Designing an antibody against an Enterobacter Tudor domain

The target is a hypervirulence-associated Tudor domain-containing protein from the Enterobacter cloacae complex, and the sequence used may be just one domain of it. The binder is an antibody Fv, a paired heavy and light variable domain.

Target sequence: MEFKKGDVVTWSSQAAGSWKTKTGVITEVWEYKKQTRYTVKVDPKEGSTAKPKFYYPRTSALQKVS

Starting design: VH: QVQLQQSGAEVKKPGSSVKVSCKASGGTFDDYVVSWVRQAPGQGLEWMGGIEPALDITNYAQKFQGRVTITADESTSTAYMELSSLRSEDTAVYYCAQGETFDGFRYYWGKGTLVTVSS VL: SYVLTQPPSASGTPGQRVAISCSGSNSNLLYDDVHWYQQLPGAAPKLLIYSDDDRASGVPDRFSGSNSGTSASLAISRLQSEDEADYYCAAWHIRIFLWVFGGGTKVTVL

The site spans several strands and loops. It offers aromatic side chains (W11, W30, Y32, F54, Y55, Y56), positive charges (K33, R37, K51, K53, R58), the acidic E28 and a stretch of small or polar residues from S13 to G17. Target residues carry no prefix, while H: and L: mark the binder's heavy and light chains. Numbering runs sequentially along each chain and follows no antibody scheme.

All structures and binding changes here are computed predictions, and none is confirmed by measurement. Each mutant is built on and compared with the parent, meaning the best design so far.

1. H:T101→V, H:F102→V and L:A56→P together are predicted to benefit binding. In CDR-H3, H:T101 only grazes R37 and R58, whereas valine rests against R58. H:F102 lies on Y56, and its smaller replacement meets W11, Y55 and P57 instead. In CDR-L2, proline firms up a faint contact with A16. Elsewhere, H:N59 reaches Y32, and L:D33 gains contact with K53 and a hydrogen bond to the F54 backbone. Compact nonpolar side chains may fit these surfaces better, though no single edit can take the credit. This mutant becomes the parent.

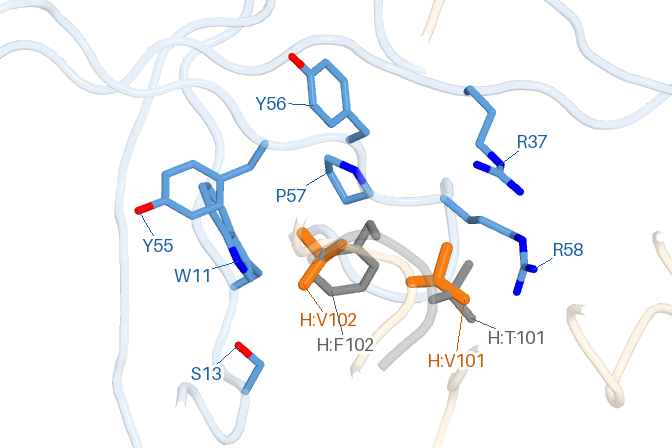
H:F102→V and H:T101→V near W11, Y55, Y56, P57 and R58, with old side chains gray, new ones orange and target residues blue. Throughout, dashed lines are the polar contacts of just the one model drawn; the description keeps to bonds found in a majority of the models.

2. The L:D33→W mutant is predicted to engage the target less strongly than the parent does. This CDR-L1 aspartate forms a salt bridge with K51, touches K53 and hydrogen-bonds to the F54 backbone. Tryptophan keeps the hydrogen bond and lies against K53 and F54, but gives up the salt bridge. L:S51 also stops resting on K53, and L:N67 on K51, which suggests that the large ring crowds its neighbors. The parent stays.

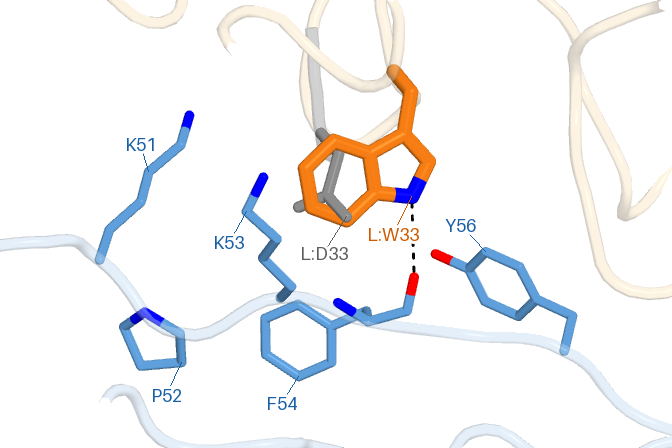
L:D33→W beside K51, P52, K53, F54 and Y56.

3. Taken alone, L:R95→K may well tighten binding, according to the prediction. The CDR-L3 arginine forms a salt bridge with E28. Lysine preserves it and also lies against W30, restoring a contact that arginine makes in the starting design. Its slimmer, flexible chain plausibly makes it easier to serve the acid and the ring at once. The edit is carried forward.

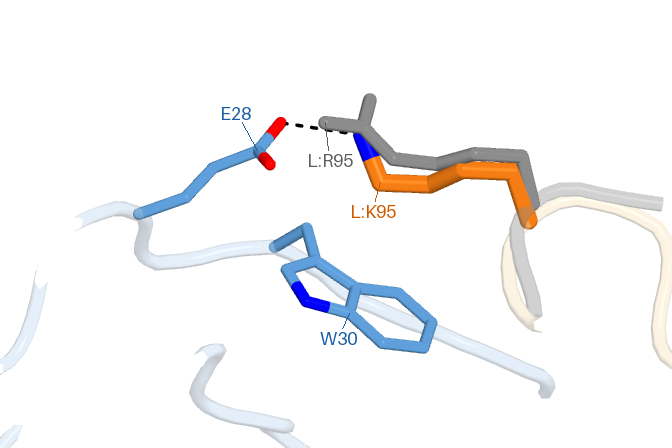
L:R95→K next to E28 and W30.

4. With the parent as the baseline, H:Y107→I plus L:L30→V sharply lowers predicted affinity. The CDR-H3 tyrosine covers A16 and G17, while isoleucine reaches only A16. In CDR-L1, position L:30 goes from brushing K51 to hydrogen-bonding with it through the binder's backbone. Meanwhile, H:N59 loses its hydrogen bond and packing with Y32. A flat ring may cover the small loop residues better than a branched chain, but the edits are not tested separately. Neither is kept.

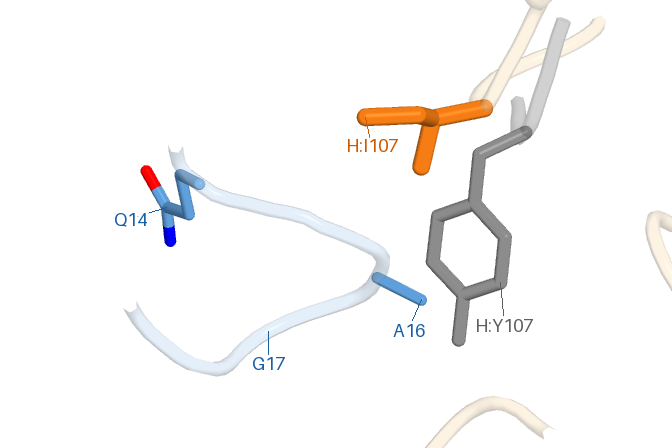
H:Y107→I near Q14, A16 and G17.

5. Relative to the parent, H:E100→Y, H:V101→W and L:D33→Y make a much poorer predicted binder. H:E100, in CDR-H3, sits against S13 and hydrogen-bonds to the Q14 backbone, whereas tyrosine merely skims Q14. Tryptophan at H:101 trades R58 for R37. Tyrosine at L:33 behaves like the earlier tryptophan, contacting K53 and F54 without the K51 salt bridge. Although L:N67 gains a backbone hydrogen bond to K51, H:L55 lets go of R58 and H:N59 of Y32. So much added bulk probably disturbs the fit, and all three edits are dropped.

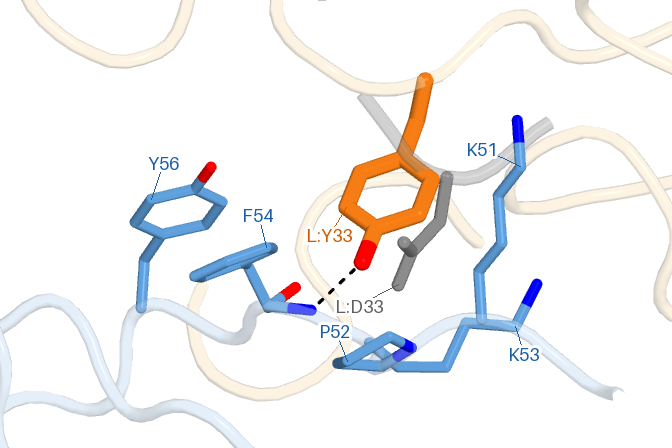
L:D33→Y beside K51, P52, K53, F54 and Y56.

6. For binding, H:P53→I is predicted to be strongly detrimental. Neither residue makes lasting contact with the target from this CDR-H2 position, yet losses appear in both chains. H:N59 no longer packs against Y32, L:Y31 leaves F54, and L:D33 loses its hydrogen bond to the F54 backbone. Proline restricts backbone geometry, so it may hold the loop in a shape that helps seat the whole Fv. The proline stays.

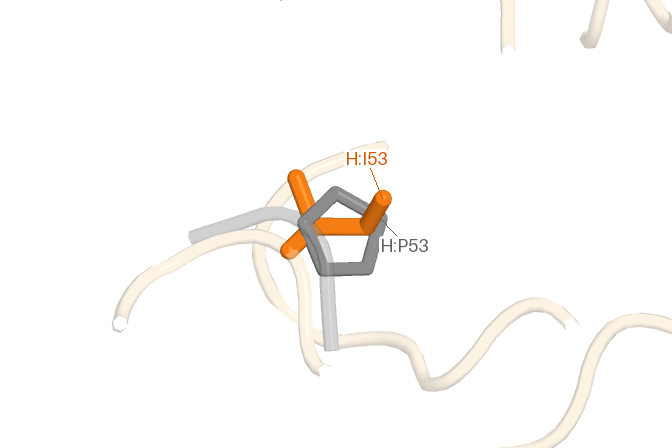
H:P53→I, with no target residue close enough to be drawn.

7. The mutant carrying H:I57→S, H:E100→S and L:Y50→S is predicted to engage the target far less strongly than the parent does. In CDR-H2, position H:57 swaps packing against K33 for a hydrogen bond to Y32. Serine at H:100 gives up S13 and the Q14 backbone, and serine at framework position L:50 gives up A16. H:N59 also loses its packing with Y32. Serine seems too short to replace these side chains, although their shares of the loss are unknown. The parent is unchanged.

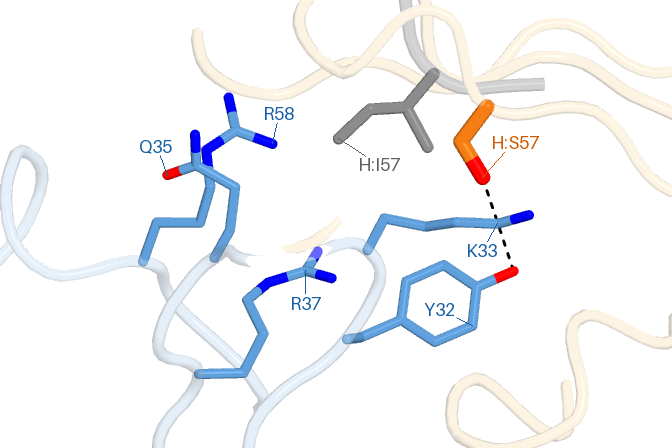
H:I57→S near Y32, K33, Q35, R37 and R58.

8. On its own, L:D33→N may well give tighter predicted binding than the parent. Asparagine gives up the K51 salt bridge and the packing with K53 but retains the hydrogen bond to the F54 backbone. Next door, L:D32 gains a backbone hydrogen bond to K51, and farther away H:D103 gains a hydrogen bond to S13. The salt bridge thus looks dispensable, and the trouble with the aromatics was more likely their size. Asparagine matches aspartate in shape, and its amide can both donate and accept hydrogen bonds. This is the new parent.

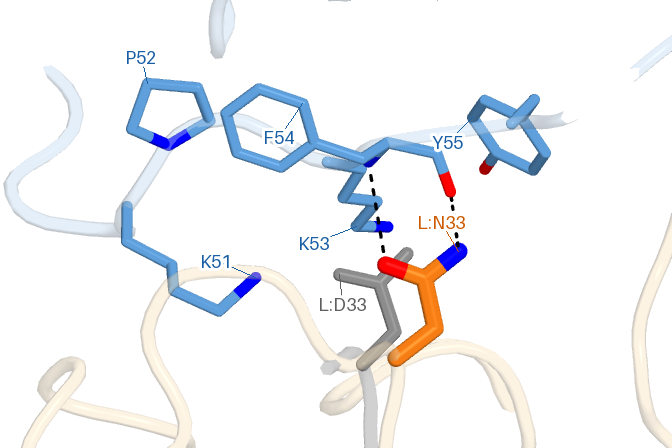
L:D33→N beside K51, P52, K53, F54 and Y55.

9. Against this baseline, H:L55→N leaves predicted affinity about level. The CDR-H2 leucine touches Q35 and R58, and asparagine keeps only Q35. The salt bridge from H:E52 to R58 disappears, as do hydrogen bonds from H:N59 to Y32 and from the L:Y31 backbone to Y56. In return, H:I57 settles against Y32 and K33, and H:V102 against Y56. These shifts apparently cancel, and the edit is set aside.

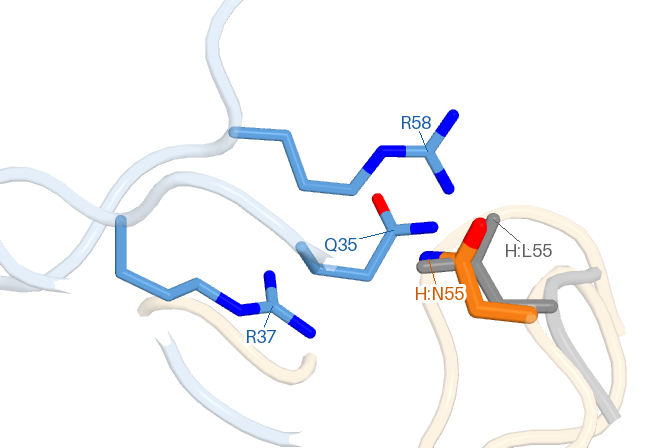
H:L55→N near Q35, R37 and R58.

10. Relative to the parent, H:L55→Y makes a roughly equivalent binder in the prediction. Tyrosine contacts Q35 and R58 just as leucine does, and H:D103 picks up A15. Since aliphatic, polar and aromatic side chains all fare similarly, this position appears tolerant. The parent keeps its leucine.

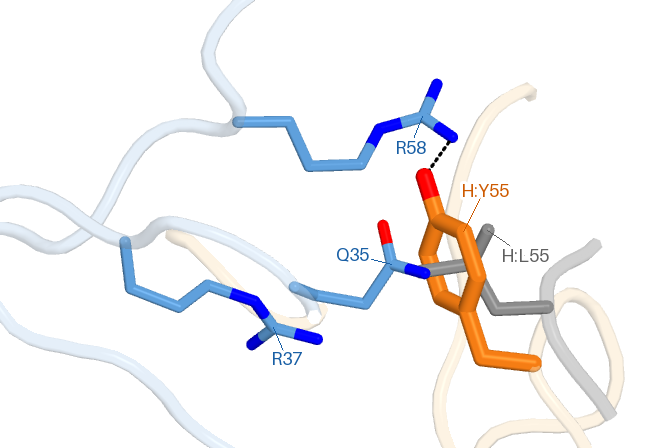
H:L55→Y near Q35, R37 and R58.

11. For binding, the combination of H:L55→Y, H:I57→L and L:L30→E is predicted to be neutral. Tyrosine now adds a hydrogen bond to R58. H:I57 only brushes its surroundings in this parent, while leucine leans on K33. Glutamate at L:30 keeps the backbone hydrogen bond to K51 without forming a salt bridge, and H:N59 loses its hydrogen bond to Y32. The new contacts bring no evident net benefit, so nothing is carried forward.

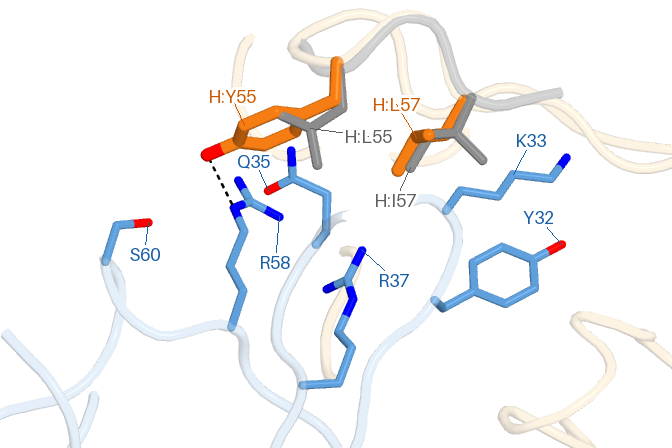
H:L55→Y and H:I57→L among Y32, K33, Q35, R37, R58 and S60.

12. The H:F105→G and L:D32→L mutant is predicted to engage the target about as strongly as the parent does. Glycine removes a CDR-H3 ring that covers A15 and A16, and leucine at L:32 loses the backbone hydrogen bond to K51. H:D103 also loses its bond to S13, and H:Y107 slips off G17. However, H:V102 and H:D103 gain contact with Y55, and H:V102 forms a backbone-to-backbone hydrogen bond with Y56. CDR-H3 may compensate by settling closer to that part of the target. The parent stands.

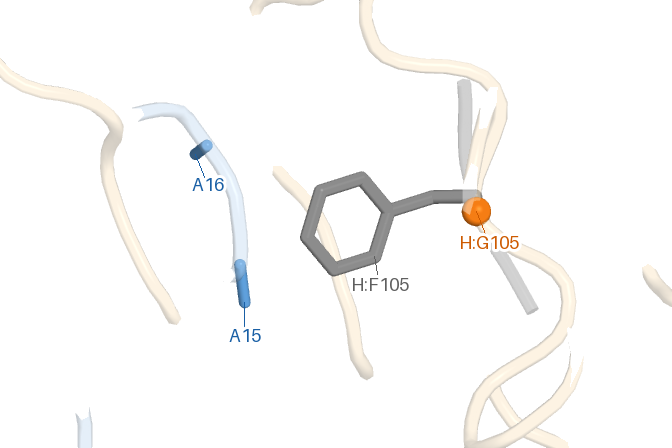
H:F105→G next to A15 and A16.

13. Taken together, H:L55→Y and L:I94→A may well bind more tightly than the parent, the prediction suggests. Tyrosine again meets Q35 and R58, and alanine in CDR-L3 still touches W30 and Y56 despite being smaller. H:I57 now nestles against Y32, K33 and Q35, while hydrogen bonds from H:N59 to Y32, H:D103 to S13 and L:Y31 to Y56 are lost. Because tyrosine alone is neutral on this same parent, the gain points to alanine, by itself or in partnership with it. A methyl group may let the loop sit more comfortably against the target's rings. Both edits are kept.

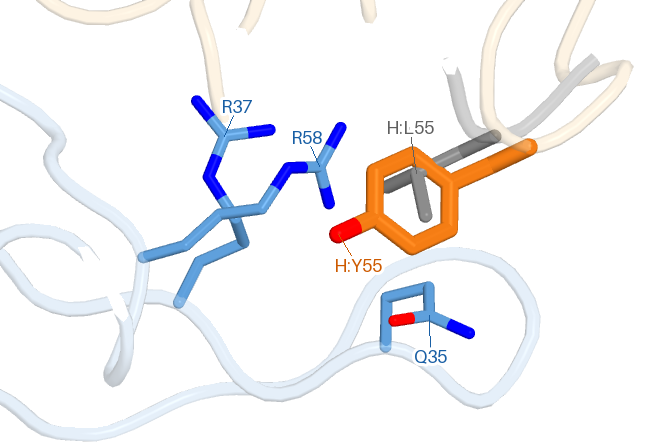
H:L55→Y near Q35, R37 and R58.

14. H:A54→I keeps predicted affinity near the parent's baseline. The CDR-H2 alanine has no sustained target contact, and isoleucine only just reaches R58. The extra carbon seems to have little to bury itself against, and the edit is not adopted.

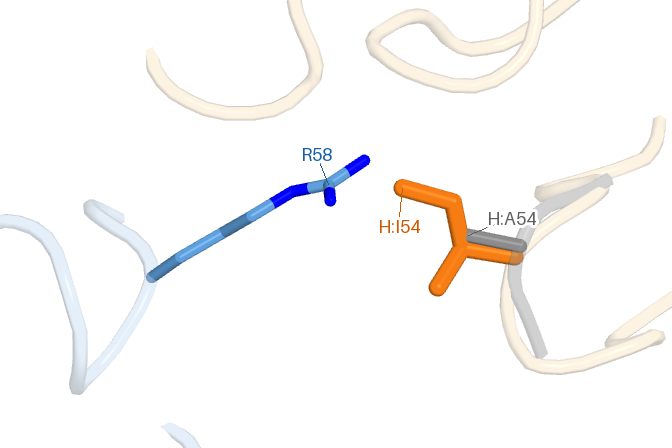
H:A54→I beside R58.

15. Relative to the parent, L:L30→E, L:I96→L and L:L98→V yield an equivalent predicted binder. Position L:30 skims K51, P52 and F54 with either side chain, so the new acid again makes no salt bridge. In CDR-L3, L:96 remains at the fringe of Y32, and L:98 has no stable contact before or after. These positions look peripheral, and the parent is retained.

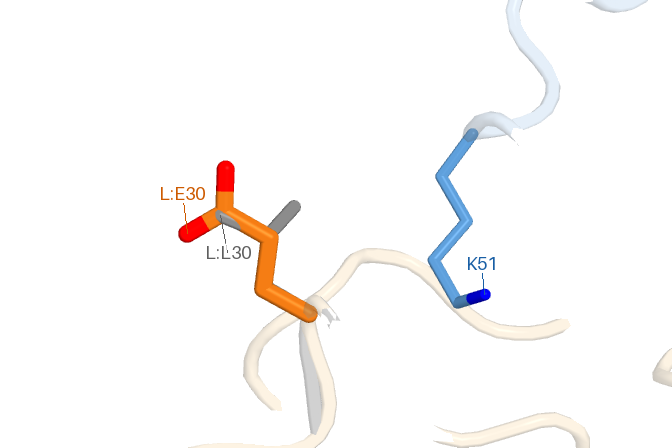
L:L30→E next to K51.

16. For binding, L:I96→L alone is predicted to be neutral. Isoleucine and leucine each make only a glancing contact with Y32, so moving the side chain's branch point probably changes little. The edit is left out.

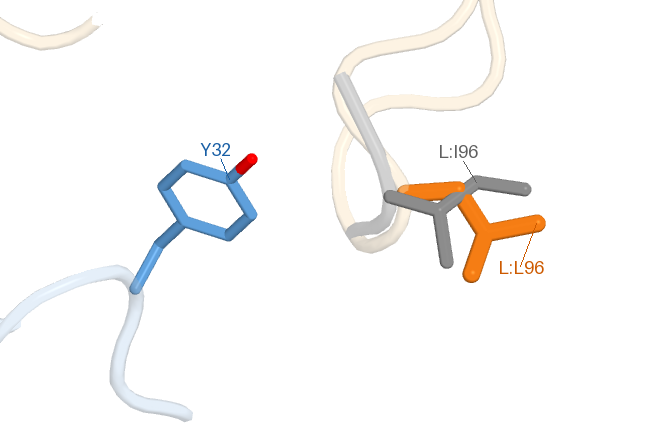
L:I96→L next to Y32.

The best design overall is mutant 13, which carries H:L55→Y, H:T101→V, H:F102→V, L:D33→N, L:A56→P, L:I94→A and L:R95→K. Its predicted binding is far better than that of the starting design, and its interface is modelled with confidence.

Final design: VH: QVQLQQSGAEVKKPGSSVKVSCKASGGTFDDYVVSWVRQAPGQGLEWMGGIEPAYDITNYAQKFQGRVTITADESTSTAYMELSSLRSEDTAVYYCAQGEVVDGFRYYWGKGTLVTVSS VL: SYVLTQPPSASGTPGQRVAISCSGSNSNLLYDNVHWYQQLPGAAPKLLIYSDDDRPSGVPDRFSGSNSGTSASLAISRLQSEDEADYYCAAWHAKIFLWVFGGGTKVTVL

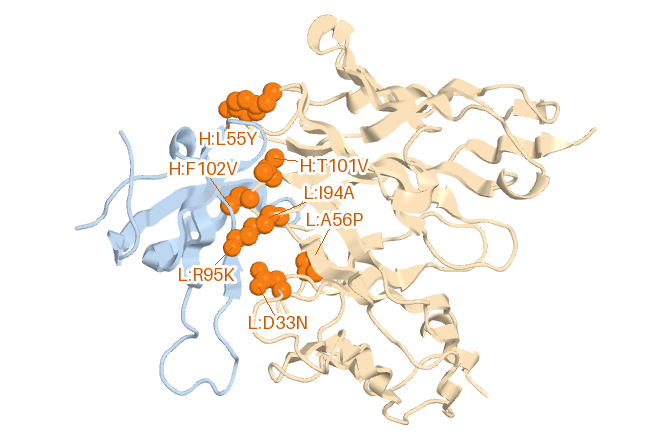
The final complex, with the target pale blue, the binder pale orange and side chains that differ from the start shown as orange spheres.

So what does this target want? The predictions favor compact side chains against its aromatic surface: valine at H:102 against W11, Y56 and P57, alanine at L:94 against W30 and Y56, and asparagine at L:33, hydrogen-bonded to the F54 backbone. Valine at H:101 and proline at L:56 belong to the favored set too, though they are introduced only alongside H:V102.

The favored design also matches the target's charges. Lysine at L:95 pairs with E28 while touching W30. H:D31 and H:E52 face R58, with H:E52 also reaching R37, and L:D52, L:D53 and L:D54 meet K51 and K53, although none of these acids is tested by an edit. Along the stretch from S13 to G17, the predictions favor retaining glutamate at H:100 and tyrosines at H:107 and L:50, with the caveat that each is replaced only in combination with other edits. H:I57 supplies nonpolar contact with Y32, K33 and Q35.

The predictions argue against large aromatics at L:33, added bulk at H:100 and H:101 together, and trimming several contact residues to serine. They also favor leaving H:P53 in place, even though it makes no lasting contact. H:54, H:55 and L:96 tolerate the substitutions tried, but none of those improves predicted binding on its own.